# Notebook: a helical minibinder against a trypanosome cofilin

The target was a putative cofilin/actin depolymerizing factor from Trypanosoma, a member of a family known for binding actin and remodelling its filaments. The sequence may be one domain of it.

Target sequence: MAMSGVVVSDECIKALTDLRQKRCRYVMLHIIDQKNIAVKAVGERDATFQQFVDSIDKSSPCYAAYDFEYETNDGKRDKLILVSWNPDSGLPRTKMLYSSSRDALNAMTEGFQPIQANDVTELEFEDIVRKVKSHRQC

Starting binder, 70 residues: QSEDFIIDIMFEIFDYLYKNGLLTEEDRREFKKFFKYYFKMENNGELDEEKFREFLEKFLELLEKVLRRN

Here is the predicted structure of the unmutated complex.
Amino acid sequence: MAMSGVVVSDECIKALTDLRQKRCRYVMLHIIDQKNIAVKAVGERDATFQQFVDSIDKSSPCYAAYDFEYETNDGKRDKLILVSWNPDSGLPRTKMLYSSSRDALNAMTEGFQPIQANDVTELEFEDIVRKVKSHRQC
Amino acid sequence: QSEDFIIDIMFEIFDYLYKNGLLTEEDRREFKKFFKYYFKMENNGELDEEKFREFLEKFLELLEKVLRRN
Repeated sequence: MAMSGVVVSDECIKALTDLRQKRCRYVMLHIIDQKNIAVKAVGERDATFQQFVDSIDKSSPCYAAYDFEYETNDGKRDKLILVSWNPDSGLPRTKMLYSSSRDALNAMTEGFQPIQANDVTELEFEDIVRKVKSHRQC
Repeated sequence: QSEDFIIDIMFEIFDYLYKNGLLTEEDRREFKKFFKYYFKMENNGELDEEKFREFLEKFLELLEKVLRRN
């Protein structure tokens, strides 16, 4: 068995391309009708990290692509990340649907750093900075 | 439908086993493959009564493997 049968919408592909080209700050994704990954929301370039976190429905799984900017000793860096938000409190069927469908995004998210988050502490800015820095310093 | 109810119970059982640390890594992979295939068949409209019985039998087989060990 390979994929869950979930496919990525054309609008999702366009939004992720816009993200790569720095036309937006983030793209929130969700699964519609158990069949399609679709765009739930797009954050403008001036969106803050807190606005991004606030846009996540904490009670339900989702995916979120974000053009993450952070500071290093050598200056400002950026990294495209893909957050898989899968809260422990979510409905078991919905949690499995999202975890089993994540690979449908692989082609559109090459080079994105995956970030798994199951509780809100894993969405804190400093936690994500730590994960992104550790990946780069290999 | 009663089939939808049974499927929901399968997800609940898996979630319980997972949360309580009762599954090996191999068990988790087998259940994930099972549920991926279920979603695929459901999305394609290929879940007739015979196919559903096959899924139920497979789920019970996976569950029995876990229960014998624990």

The site centred on a target helix running from Pro92 to Ser100, with nearby loop residues Ser4 and Gln34 at its edge. The binder met it with two helices. On helix 1, Asp8 and Asp15 paired with target Arg93 and Lys95, while Phe11 and Phe14 lay against target Met96. On helix 2, Phe35 and Phe39 also covered Met96, Glu42 paired with Arg93, and Lys40 and Asn43 held the loops.

Nothing here was measured in a laboratory: structures were computed, and each effect was called from a prediction model's own score for the interface. Each variant was compared with the reference, meaning the best design up to that point.

## Helix 1 rim and the Met96 face

The change was Y18K, on helix 1. Tyr18 had no steady contact with the target. Once Y18K was introduced, the binder became a tighter one by prediction, and it was the new reference. Lys18 sat near target Lys95, a like charge that should not help, so the contacts do not explain the gain.

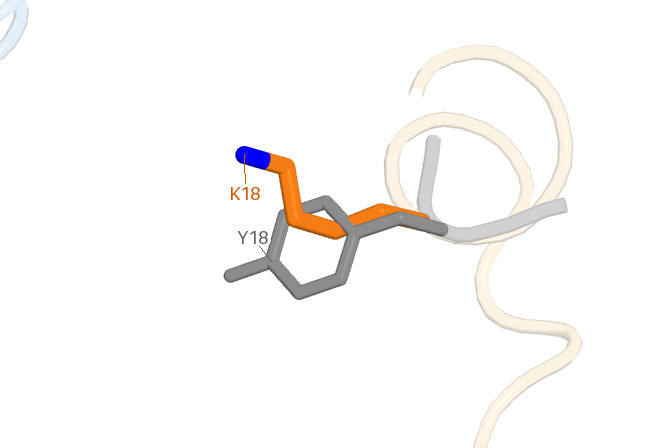
Close-up of Y18K, with the old side chain gray and the new one orange; no target residue (blue) is close enough to be drawn. Only one of the repeated predictions is pictured each time, with dashes for its possible hydrogen bonds; the text follows the consensus of the predictions, so the two can differ.

The next change, F39Y, was on helix 2. Phe39 lay against target Ser4, Arg93, Met96 and Leu97. Per the model, binding after F39Y moved sharply downward relative to the reference, which was kept. Tyr39 was given no reliable placement. The likely reason is the added hydroxyl, a polar group set against the greasy Met96 and Leu97.

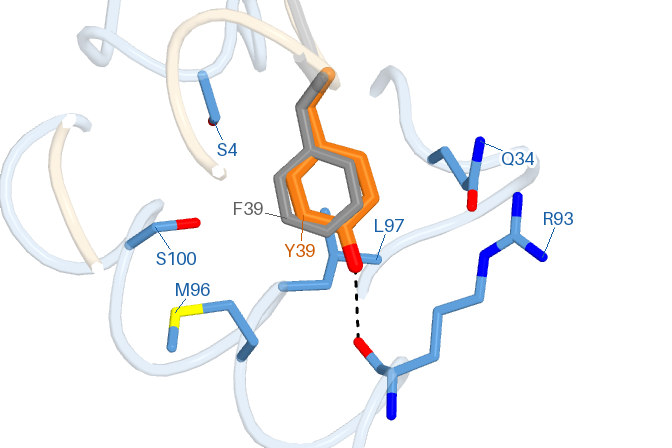
Close-up of F39Y, with target Ser4, Gln34, Arg93, Met96, Leu97 and Ser100.

Two changes came together: D15E on helix 1 and E42I on helix 2. Asp15 touched target Pro92 and formed a salt bridge with Lys95; Glu42 hydrogen-bonded to Gln34 and formed a salt bridge with Arg93. The binder bearing both was predicted to underperform the reference by a wide margin, and the reference stayed. Neither new residue was placed with confidence. Isoleucine cannot replace the charge of Glu42, which may have contributed, but the pair does not separate the two effects.

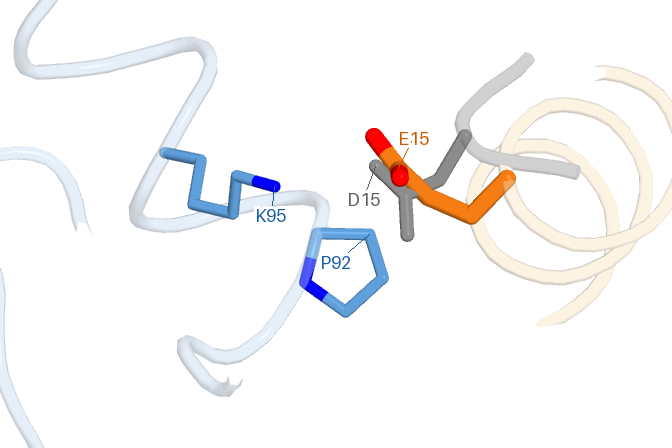
Close-up of D15E, with target Pro92 and Lys95.

## Helix 2 beside the serines and the N-terminal loop

K32R changed a helix 2 residue that hydrogen-bonded to the backbone of target Ser99 and rested on Ser100. Regarding the target, the K32R variant was predicted to be a worse binder than the reference, which was retained. Arg32 lay against Met96 instead, and Phe39 lost its contact with Arg93. The positive charge was preserved, so the lost hydrogen bond to Ser99 is a more likely reason than charge.

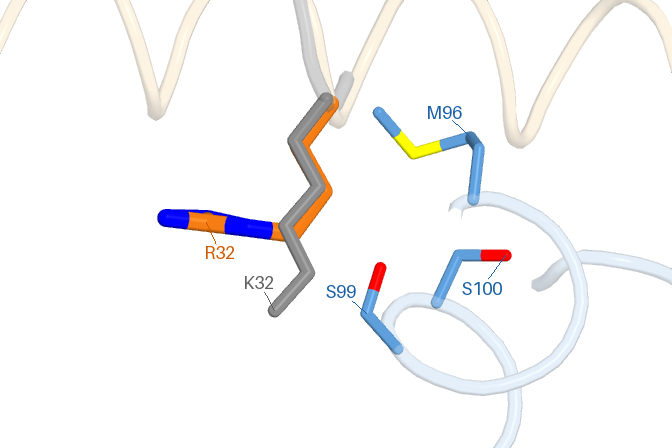
Close-up of K32R, with target Met96, Ser99 and Ser100.

F11L on helix 1 and K40Y on helix 2 were made together. Phe11 lay against target Pro92, Arg93 and Met96. Lys40 rested on Ser4 and shared a backbone-to-backbone hydrogen bond with it. Once F11L and K40Y were introduced, the binder became a tighter one in the model's estimate, and it was the new reference. Leu11 kept all three of its predecessor's contacts. Tyr40 kept the backbone bond and added contact with Met3, a plausible benefit of its larger aromatic side chain, though the gain cannot be assigned to either change.

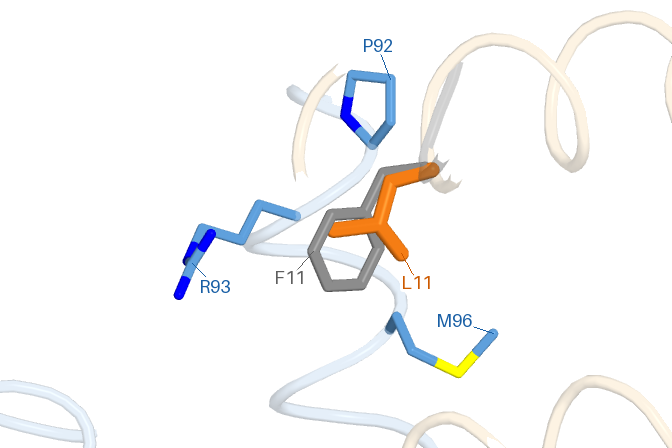
Close-up of F11L, with target Pro92, Arg93 and Met96.

## Around Arg93

E12Q on helix 1 and E42T on helix 2 were paired. Glu12 made only marginal contact with target Pro92, whereas Glu42 again held Gln34 by a hydrogen bond and Arg93 by a salt bridge. Predicted binding moved far downward relative to the reference, which was unchanged. Neither replacement was confidently positioned. Both changes removed a negative charge near a positively charged stretch of target, a likely problem, but their shares are unknown.

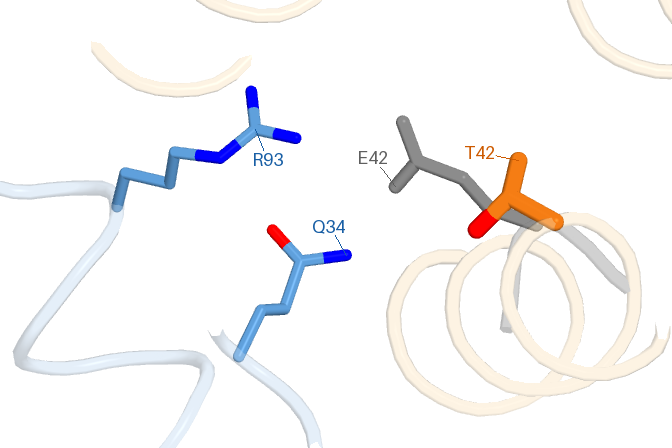
Close-up of E42T, laid onto the earlier design's pose, with target Gln34 and Arg93.

L11R altered the helix 1 leucine that covered target Pro92, Arg93 and Met96. The binder bearing L11R was expected to fall far short of the reference, which was kept. No trustworthy position emerged for Arg11. A positive charge introduced beside Arg93, in place of a greasy side chain, probably explains the loss.

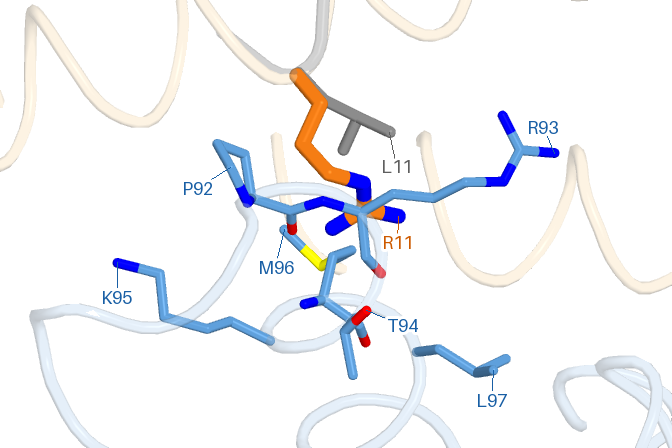
Close-up of L11R, laid onto the earlier design's pose, with target Pro92, Arg93, Thr94, Lys95, Met96 and Leu97.

D4E lengthened an acidic side chain near the start of helix 1. Asp4 had made only slight contact with target Arg93. Regarding the target, the D4E variant was a better binder than the reference by prediction, and it took over that role. The backbone of Glu4 now hydrogen-bonded to Arg93. The negative charge was preserved, and the longer side chain may have suited this edge better.

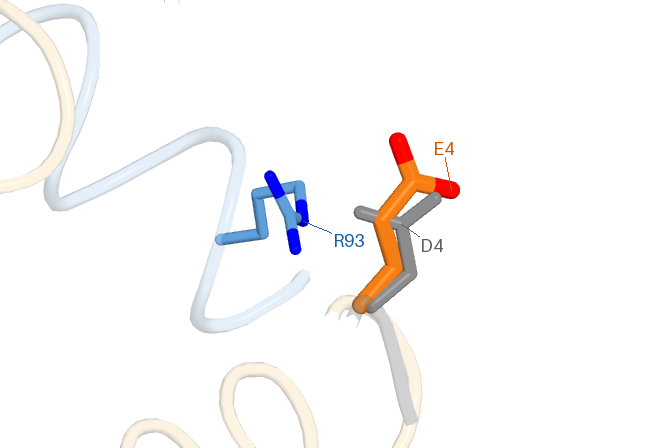
Close-up of D4E, with target Arg93.

L11K on helix 1 was joined with F39I on helix 2. Leu11 covered target Pro92, Arg93 and Met96; Phe39 covered Ser4, Gln34, Met96 and Leu97. Once both were introduced, the binder became a much weaker one in the prediction, and the reference stood. Neither new side chain had a dependable placement. Like L11R, L11K put a positive charge beside Arg93, which is a likely part of the problem; the contribution of F39I remains open.

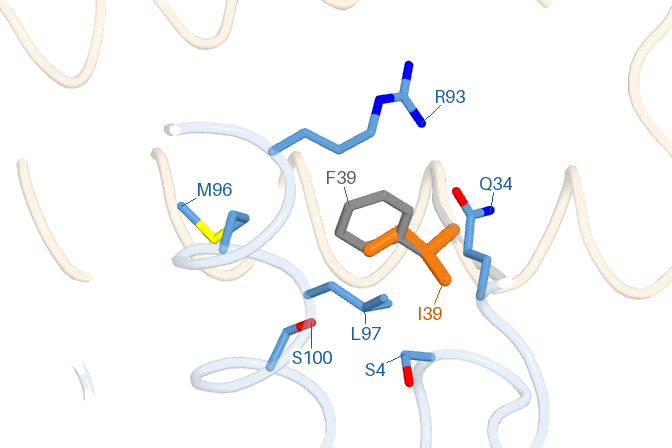
Close-up of F39I, laid onto the earlier design's pose, with target Ser4, Gln34, Arg93, Met96, Leu97 and Ser100.

## Helix 2 grip and the charged rim

L17T on helix 1 was combined with K32V on helix 2. Leu17 had no steady target contact. Lys32 lay against target Met96 and hydrogen-bonded to the backbone of Ser99. Per the model, binding moved steeply downward relative to the reference, which was not replaced. The new residues could not be placed reliably. Valine's side chain cannot make the hydrogen bond to Ser99, a likely cost, although L17T may also have done harm.

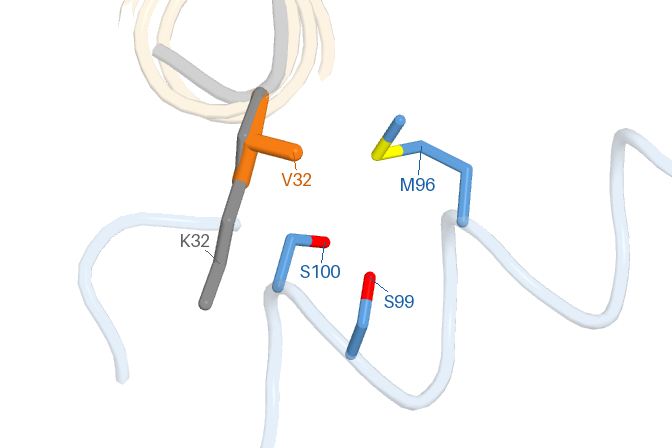
Close-up of K32V, laid onto the earlier design's pose, with target Met96, Ser99 and Ser100.

F35L changed a helix 2 aromatic that rested on target Met96. The binder bearing F35L was modelled as greatly underperforming the reference, which remained. Leu35 had no well-defined pose. Leucine is still greasy, so the likely reason is the loss of the larger, aromatic surface over Met96.

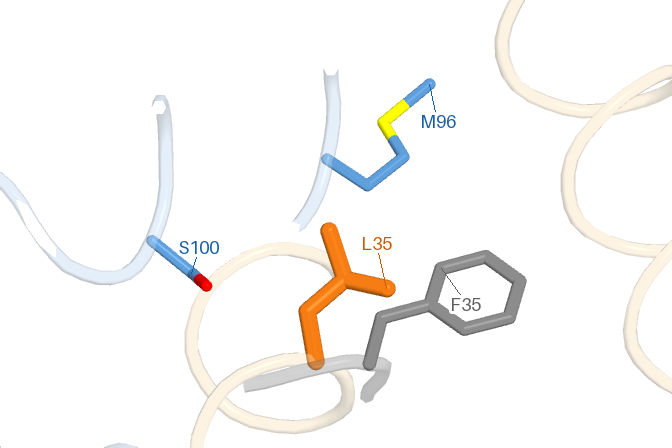
Close-up of F35L, with target Met96 and Ser100.

K18F returned to helix 1, where Lys18 sat near target Lys95, like charge to like. Regarding the target, the K18F variant was predicted to be a far worse binder than the reference, which was kept. Phe18 found no steady contact. Phe39 gained contact with Arg93, but Glu4 lost its backbone hydrogen bond to Arg93 and Lys19 its hydrogen bond to the backbone of Asp88. A greasy aromatic without a target partner is probably poorly suited here.

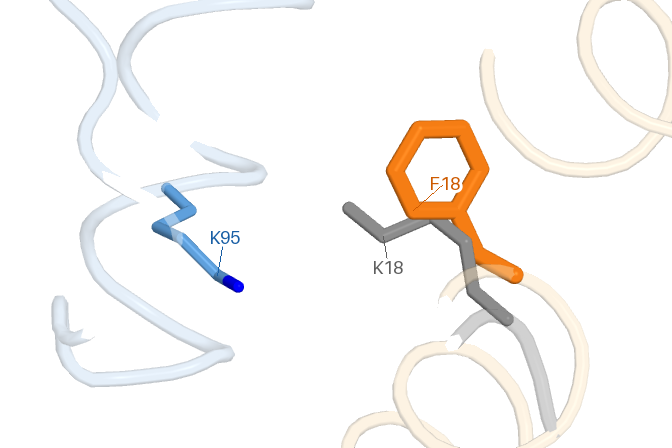
Close-up of K18F, with target Lys95.

L11F on helix 1 accompanied K36N on helix 2. Leu11 covered target Pro92, Arg93 and Met96. Lys36 touched Met3, Ser4 and Ser100 and formed a salt bridge with Asp103. Once both were introduced, the binder became a much weaker one by computation, leaving the reference in place. Phe11 kept the same three contacts. Asn36 gained a hydrogen bond to Ser100 but lost the salt bridge, as a neutral side chain must. Elsewhere, Glu4 and Lys32 lost hydrogen bonds to Arg93 and Ser99, while Tyr38 gained one to Arg93. The lost charge pair is a likely contributor, not an isolated cause.

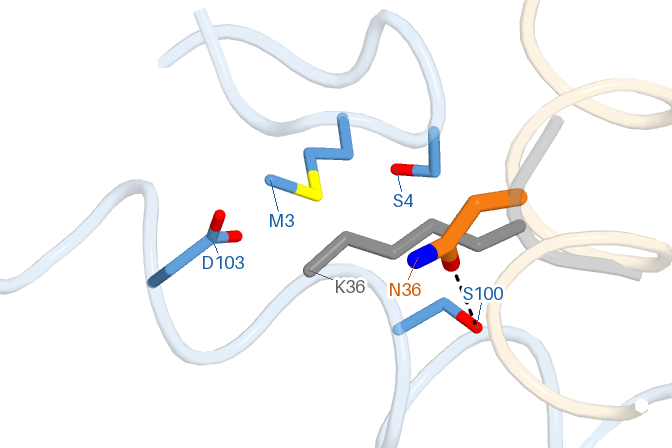
Close-up of K36N, with target Met3, Ser4, Ser100 and Asp103.

E42R reversed the charge of the helix 2 residue that bonded to target Gln34 and Arg93. Predicted binding moved far downward relative to the reference, which was retained. Arg42 was not confidently located. Like charges facing each other, Arg42 against Arg93, are the probable reason.

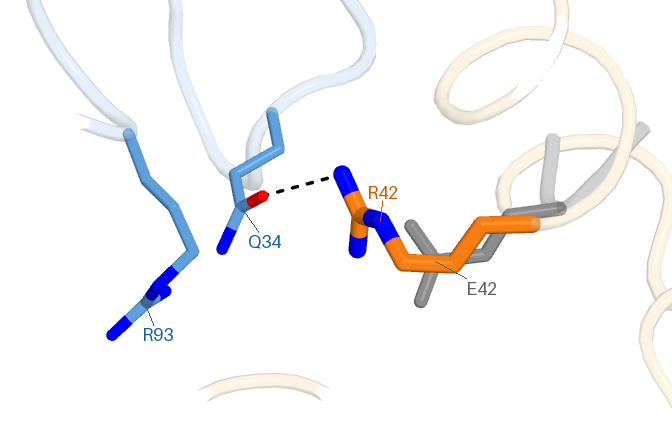
Close-up of E42R, with target Gln34 and Arg93.

D8Y replaced the helix 1 aspartate that formed a salt bridge with target Arg93. The binder bearing D8Y was predicted to underperform the reference badly, and the reference stayed. The model gave no firm position for Tyr8. Tyrosine lacks the negative charge that had paired with Arg93, which likely accounts for the drop.

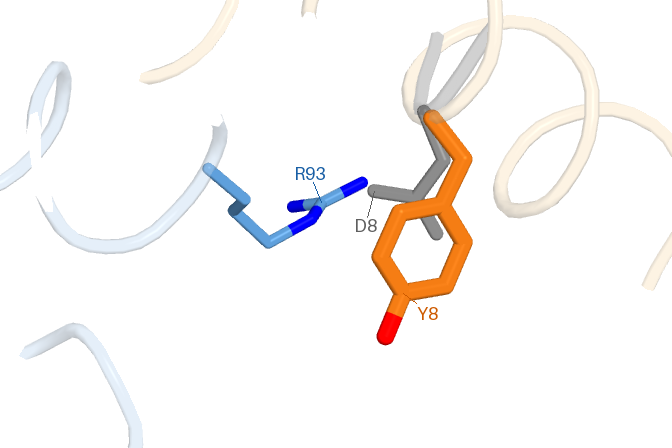
Close-up of D8Y, laid onto the earlier design's pose, with target Arg93.

## Away from the contact surface

M41L on helix 2 and L47F in the following loop were made together. Neither Met41 nor Leu47 had a steady target contact. Regarding the target, this variant was a better binder than the reference by prediction, and it became the new reference. Leu41 and Phe47 also stayed clear of the target. Tyr38 gained a hydrogen bond to Arg93 while Glu4 lost its backbone one, a mixed exchange that does not clearly explain the gain.

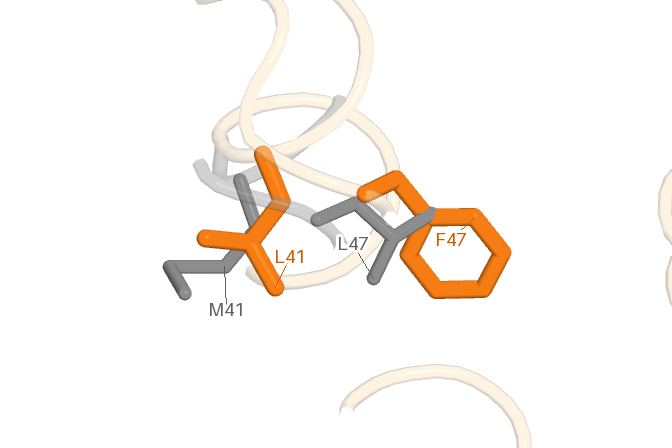
Close-up of M41L and L47F; no target residue is close enough to be drawn.

L22M in a loop was joined with E64R on helix 3. Neither Leu22 nor Glu64 steadily touched the target. Once both were introduced, the binder became neither tighter nor weaker in the model's view, and the reference was kept. Met22 and Arg64 made no steady contacts either, consistent with positions remote from the interface.

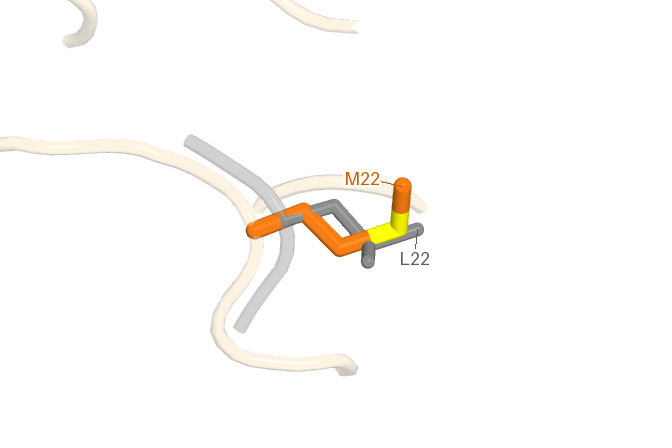
Close-up of L22M; no target residue is close enough to be drawn.

F34I changed a helix 2 residue without steady target contact. Per the model, binding after F34I moved far downward relative to the reference, which stood. Ile34 made no contact itself, but the whole pose shifted: Asp8 lost its salt bridge with target Arg93, Leu11 its contact with Arg93, and Phe14 its contact with Met96. Glu4 and Ile7 gained contacts with Pro92, and Ile7 also reached Met96. The change in side-chain size and shape may have disturbed how the binder held its helices.

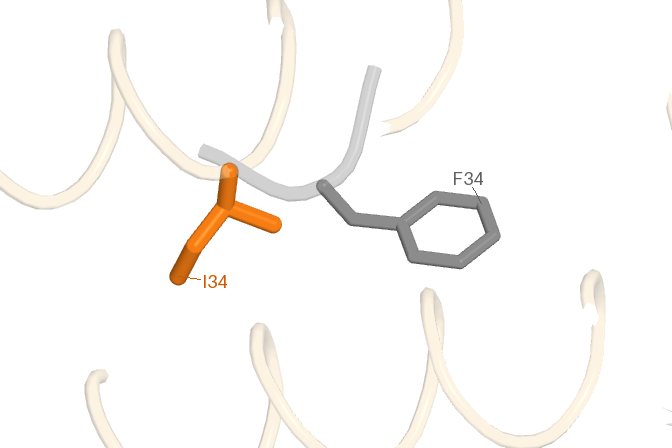
Close-up of F34I; no target residue is close enough to be drawn.

## The best design and what this site favors

The overall best was the variant with M41L and L47F, which also carried D4E, F11L, Y18K and K40Y. It was predicted to be far better than the starting binder, with a confident interface.

Final binder sequence: QSEEFIIDIMLEIFDYLKKNGLLTEEDRREFKKFFKYYFYLENNGEFDEEKFREFLEKFLELLEKVLRRN

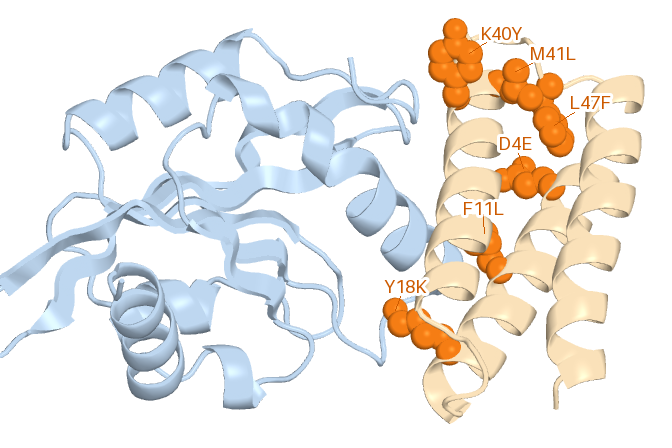
The whole final complex, with the target pale blue, the binder pale orange and the side chains that differ from the start as orange spheres.

The predictions favor acidic side chains facing target Arg93 and Lys95. In the final model, Glu4 and Asp8 paired with Arg93, and Asp15 with Lys95. Losing the acid at position 8 was costly, as was reversing the charge at 42. Position 15 was tested only alongside another change, so its preference for aspartate over glutamate is uncertain.

Over Met96, they favor greasy side chains: phenylalanine at 35 and 39, and leucine at 11. Tyrosine at 39 and leucine at 35 each fared far worse alone. Arginine at 11 did too; phenylalanine there was never tested against leucine in isolation.

Lysine is favored at 32, where it reached the backbone of Ser99, and probably at 36, where it paired with Asp103. Tyrosine at 40 suited the Met3 and Ser4 edge, though its benefit was not isolated. Position 18 did better with lysine than with either aromatic tried.

The predictions advise against positive charge beside Arg93 and against polar groups within the greasy patch. They also advise care with residues that never touch the target: F34I suggests that such a change can still displace the whole interface.